User: The target is an HTH merR-type domain-containing protein from Methylobacteriaceae: MLISEFARVVGLTPDTVRFYVRLGLLLPDRTSKGGRTPYSVFTSEHVRTVEDIRLGQMLGLSLNQMLALKKEHDAEGLSPARSKEIALMLLGEIEQKADNLNTMASWLRSSIAWEDGGRHGPRPKMPVIHKI
The starting design is an 89-residue minibinder: MGKIEVKLMKLGELVGAFIPMSVPVEIAEKLLKKLLELEKKHPEIKVNEEGDDEKGPDYIYVDVMIFAKDEKTLEELVKKVFKAVEEAQ

Predicted starting complex, target first:
């Protein structure tokens, strides 16, 4: 696939796809078809790479973290032990985010009850959210 | 050339700009010469070109990626890129 079809398939703009290529998150093949400036060529494997980028973004990984993981994977492959280590790290981050969201939800419930009850007693205290 | 939209981002401690362009072939050589001169002078600037399958054979795709230590440096380098674009037209 050339970039315009690939962008449509993955639901991105062509400029966003090129941005990922320039960062090194996508490594497309090149073709000299047409005999001049090469074109980037994308496969189904690159569609999966975009899915992985979206997952990393949902988990709150930085661009640096995603690039570092990709560099390690591309250079050496990931052993089962290393893959488990990475999965445990990501799981810990997800669990901390879930705990933070639950804490925020509990504070909001208490705040709503306090307001609905006529604001008697101390205002529920806004929680400290642990940074990951 | 059409409208040029700059994408701003952070990469670790660096601040960055991504400047994608669809460039008419008539000015492409002049523009690329100016941009490559900027790339030689400024290690923060990286220039790329490829075929533009969206716009067809009358255009090439060119982009500039910049990563700088602070926003002031980034802004100065982005301005130099835009001046090069202006001079090539």
What does the site look like?

Reply: The target offers a hydrophobic patch (F19, L23, L63, L67), a group of arginines (R18, R22, R30), an acidic D15, and a loop and strand running from T37 to S40. The binder meets them with four strands and their loops. All structures and binding effects here are computed, not measured.

User: What is your verdict on the binder mutation E50V?

Reply: Very unfavourable; predicted binding drops sharply. In the parent, the best design so far, E50 on strand 3 forms salt bridges with target R18 and R30 and a hydrogen bond with S40. Valine can make none of these, which probably explains why no reliable complex emerges.

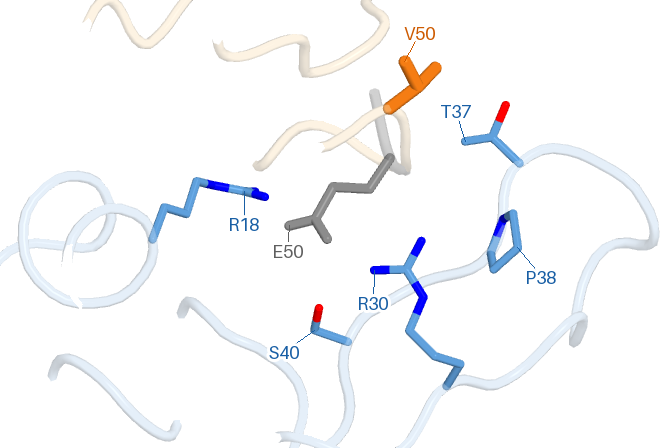
E50V laid onto the parent's pose near target R18, R30 and S40, with the old side chain gray, the new one orange and target residues blue. These views use one predicted model apiece and draw its polar contacts as dashes; the description keeps to bonds found in a majority of the models.

User: Does G51D make this a weaker binder?

Reply: Yes, it is predicted to be weaker. The loop glycine hydrogen-bonds to target P38, backbone to backbone, whereas aspartate only grazes T37. Binder E50 and D53 lose polar contacts too, so the loop may need glycine's flexibility to sit properly.

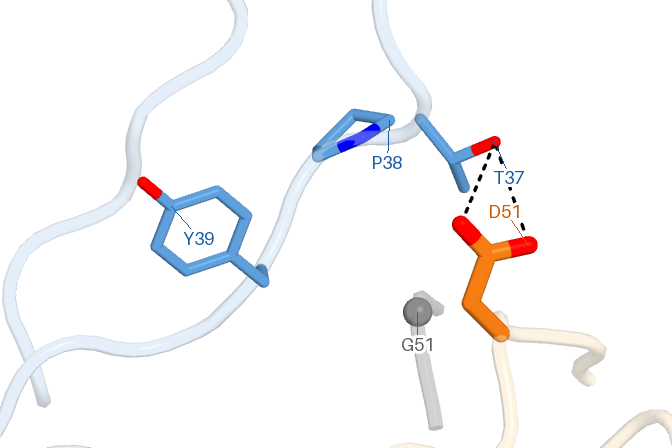
G51D beside target T37, P38 and Y39.

User: Is D52S a stronger binder than the parent?

Reply: Yes, stronger in the prediction, and it becomes the parent. Either residue at this loop position only brushes target R18 and Y39, so direct contacts don't explain the gain. Binder M9 newly reaches target L63 and binder E54 reaches P14, perhaps because the acidic loop settles differently with one less charge.

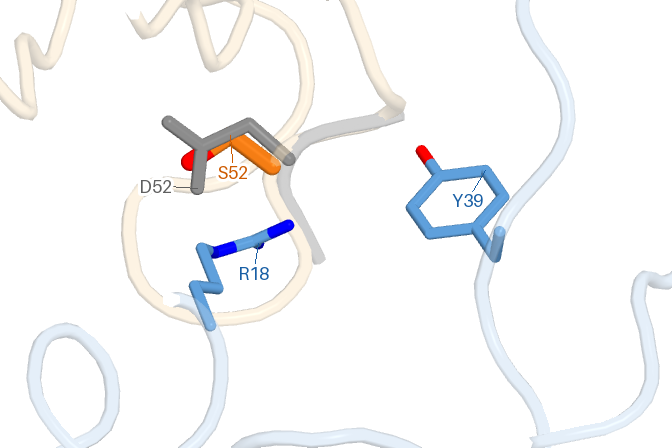
D52S near target R18 and Y39.

User: How do you rate N48Y+E50V?

Reply: Very unfavourable; modelled binding falls steeply, with no dependable pose. N48 on strand 3 rests against target R22, while E50 holds R18, R30 and S40. E50V was just as disruptive alone, so this says little about the tyrosine.

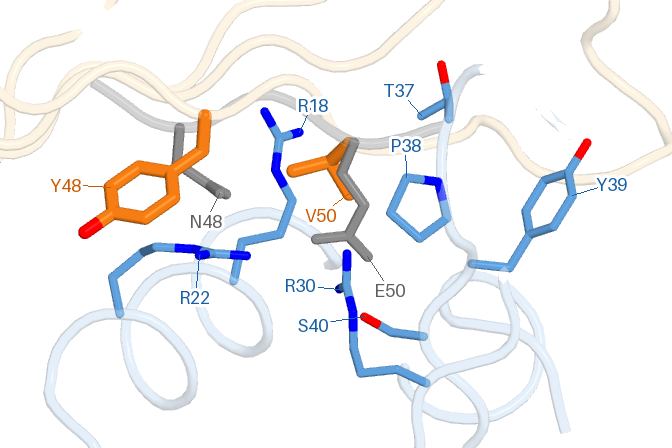
N48Y+E50V among target R18, R22, R30 and S40.

User: Does E54L weaken binding?

Reply: Yes, greatly, according to the prediction, and the binder's placement becomes uncertain. In this parent, loop residue E54 pairs with target R18, touches P14 and hydrogen-bonds through its backbone to S4. Leucine removes a like charge near target D15, but losing the salt bridge and putting a greasy group in polar surroundings seem to cost more.

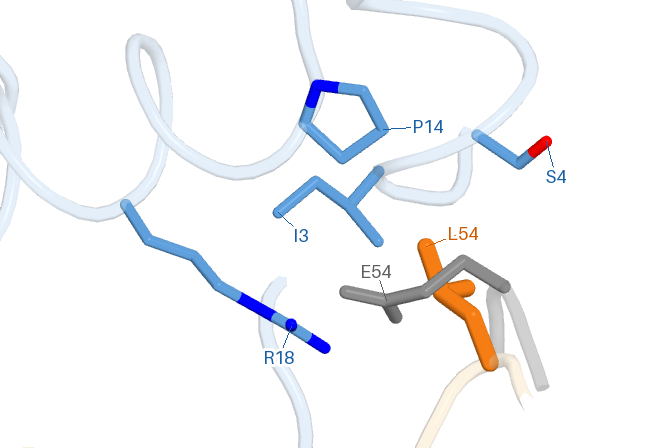
E54L near target S4, P14 and R18.

User: Is E49L stronger than the parent?

Reply: No, it is computed to be about equivalent, so the parent stays. E49 on strand 3 leans on target T37, while leucine only skims T37 and R30. The glutamate makes no salt bridge with the target, which may be why it is replaceable.

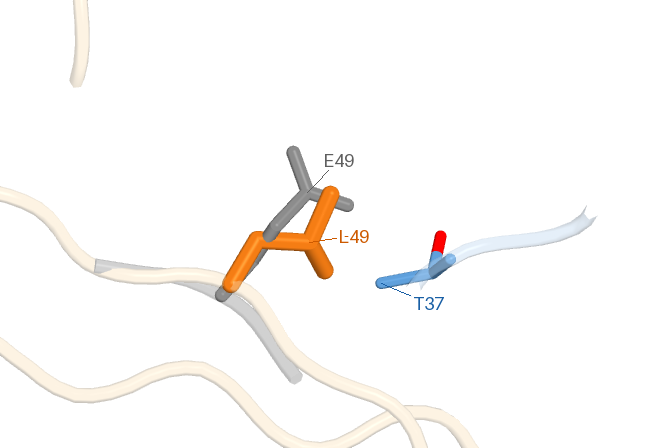
E49L beside target T37.

User: What is the verdict on D53R?

Reply: Unfavourable; predicted binding goes down. Arginine still lies against target L2 and Y39, but this loop position loses its hydrogen bonds to the side chain and backbone of S4. A short carboxylate can accept both, whereas arginine is a long donor and brings positive charge to an arginine-rich site.

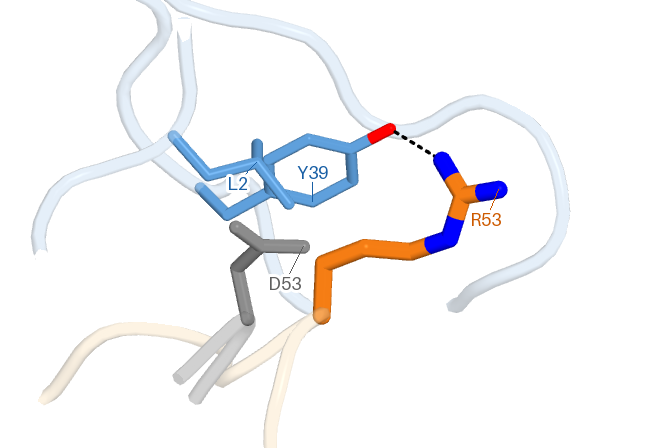
D53R near target L2 and Y39, with the parent laid onto the new pose.

User: Does the binder's F18M reduce binding?

Reply: Yes, a large reduction is predicted, with no trustworthy pose. Binder F18 on strand 2 nestles among target R18, F19 and R22. A flat ring suits both aromatic and arginine neighbours, and flexible methionine is probably a poor substitute.

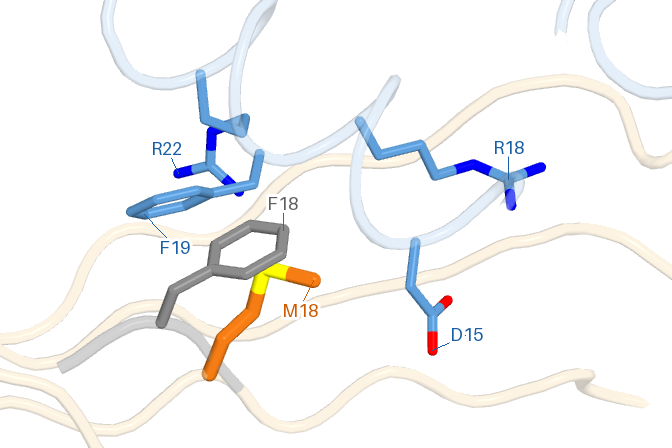
Binder F18M among target D15, R18, F19 and R22.

User: Does M9P bind more strongly than the parent?

Reply: No, it is modelled as much weaker. M9 on strand 1 contacts target F19 and L63; proline keeps F19 but trades L63 for L23. Binder D53 also loses its hold on target L2 and S4. Proline lacks a backbone NH, so it may distort the sheet and shift distant contacts.

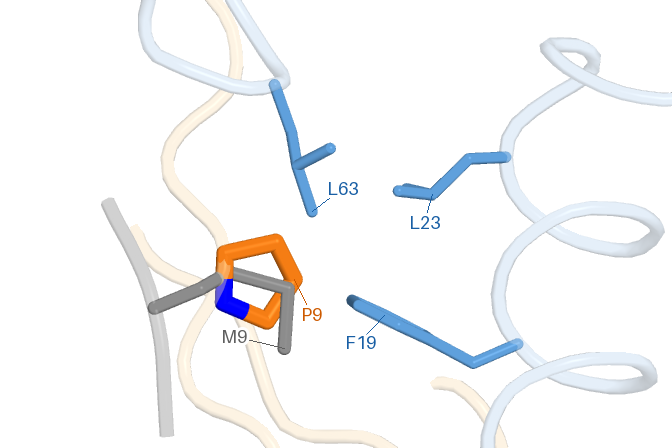
M9P near target F19, L23 and L63.

User: How would you judge L11F+N48Y?

Reply: Favourable; predicted binding goes up, and this is the new parent. On strand 1, L11 touches target L63 and N64, while F11 reaches L23, N64 and L67, plausibly covering more of the hydrophobic patch. Y48 stays against target R22, where a ring could stack on the arginine. The salt bridges also rearrange: binder E50 swaps target R18 for R22, and binder D63 picks up R18. Neither mutation appears alone, so the credit can't be divided.

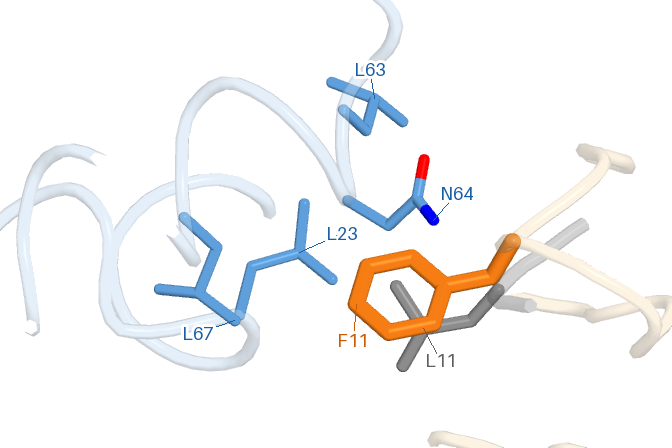
L11F among target L23, L63, N64 and L67.

User: On this parent, does F18M weaken binding?

Reply: Yes, the computed loss is again large. This time there is a pose to inspect: methionine makes only glancing contact with target D15, R18 and F19, where phenylalanine sat firmly on the last two. Binder K7 also leaves target F19 for a salt bridge with D15. Both F18M designs suggest that the ring matters.

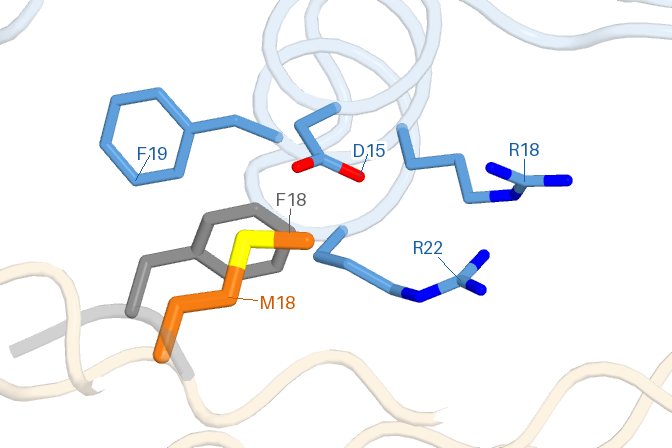
Binder F18M near target D15, R18 and F19.

User: Is P20D+E49L stronger than the parent?

Reply: No, it is predicted to be far weaker and finds no convincing pose. Binder P20 on strand 2 rests on target D15, and E49 on T37. E49L was neutral on an earlier parent, so suspicion falls on P20D, which would put one negative charge against another.

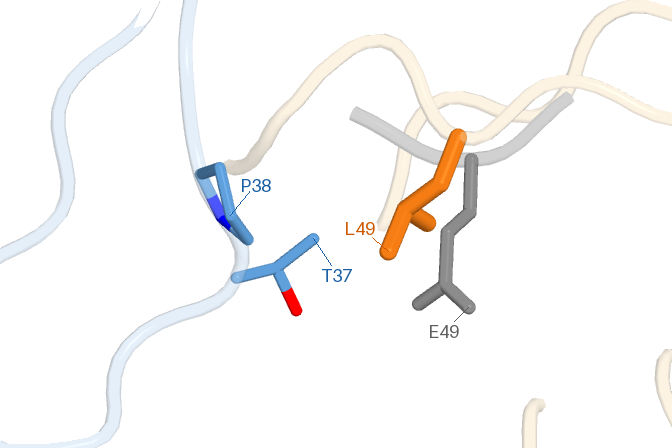
E49L laid onto the parent's pose near target T37 and P38.

User: What is your verdict on V15A?

Reply: Neutral; expected binding is essentially flat, and the parent stays. Neither valine nor alanine at this strand 2 position keeps a lasting contact with the target, so trimming it probably costs the interface little.

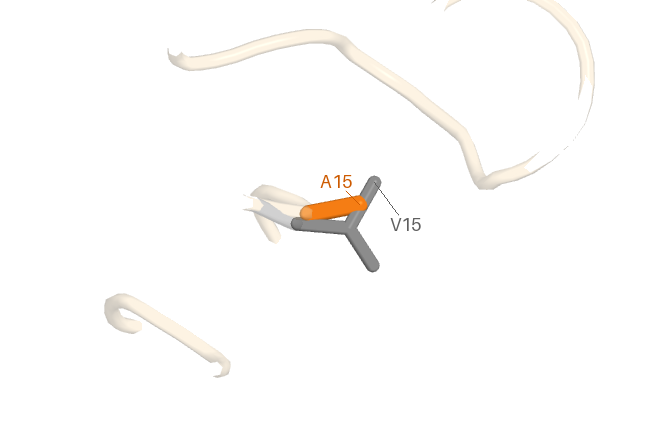
V15A, with no target residue close enough to be drawn.

User: Does G12H+P20R make the binder weaker?

Reply: Yes, much weaker in the prediction, with no reliable placement. Loop residue G12 lies at the edge of target N64, and P20 sits on D15. Arginine might seem a match for D15, yet designs with either charge at position 20 fare badly. Proline's compact shape may matter, or histidine may strain the glycine loop; this pair can't separate the two.

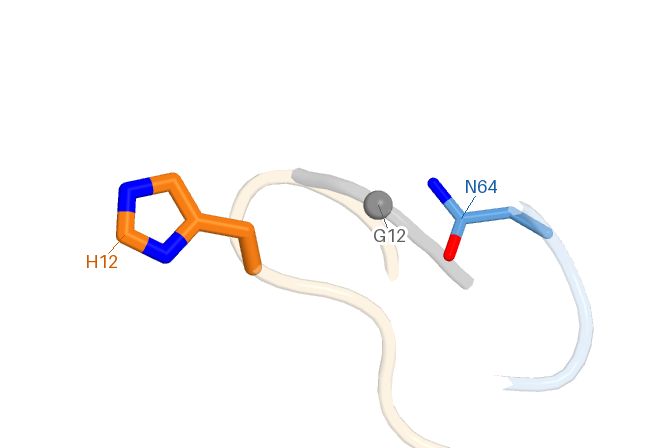
G12H laid onto the parent's pose beside target N64.

User: Is M9F a stronger binder than the parent?

Reply: Yes, it is predicted to be stronger and becomes the parent. Here M9 touches only target F19, while F9 spans F19, L23 and L63. The larger ring appears to fill the hydrophobic patch and, unlike proline, keeps a normal strand backbone.

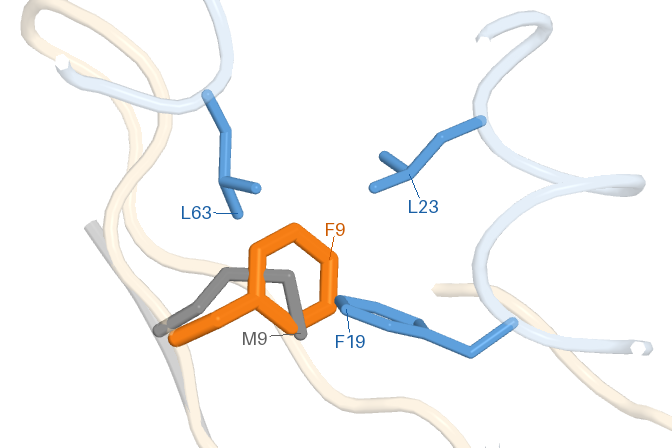
M9F against target F19, L23 and L63.

User: And the verdict on Y48F?

Reply: Neutral; modelled binding hardly moves, so Y48 is kept. Both rings lie against target R22, suggesting that the hydroxyl adds little.

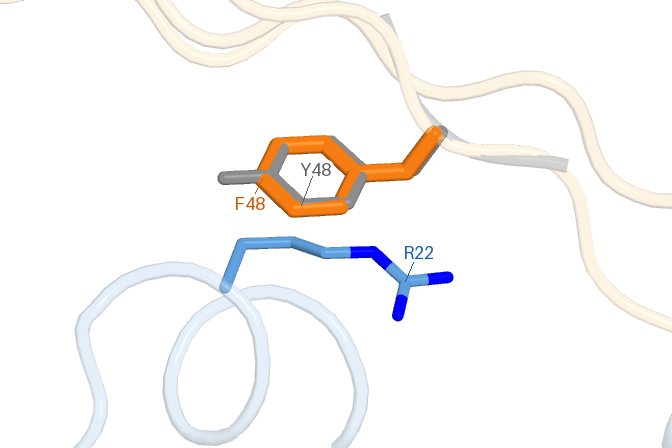
Y48F beside target R22.

User: Which design is best overall?

Reply: The one carrying M9F+L11F+N48Y+D52S. It has a confidently modelled interface and is predicted to bind far better than the start: MGKIEVKLFKFGELVGAFIPMSVPVEIAEKLLKKLLELEKKHPEIKVYEEGSDEKGPDYIYVDVMIFAKDEKTLEELVKKVFKAVEEAQ

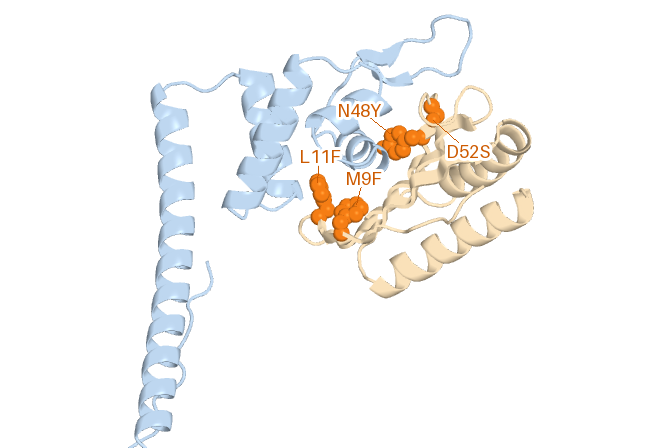
The final complex, with the target pale blue, the binder pale orange and side chains that differ from the start as orange spheres.

User: So what does this target want from a binder?

Reply: The predictions favour aromatic rings over its hydrophobic patch, supported by well-placed acids. Binder F9 and F11 together cover target F19, L23, L63 and L67, and binder F18 sits on target R18 and F19. Tyrosine and phenylalanine serve equally at binder position 48, against R22. The evidence for rings is direct at positions 9 and 18, but only joint for 11 and 48.

On the polar side, they favour binder E50 for the target's arginines and S40, G51 for the backbone bond to P38, and D53 for S4. Serine is preferred to aspartate at 52, and glutamate to leucine at 54. Position 49 tolerates leucine, and 15 tolerates alanine.

They argue against hydrophobic replacements for E50 or E54, aspartate at 51, arginine at 53, proline at 9 and methionine at 18. Keeping G12 and P20 also looks prudent, though those positions change only alongside other mutations.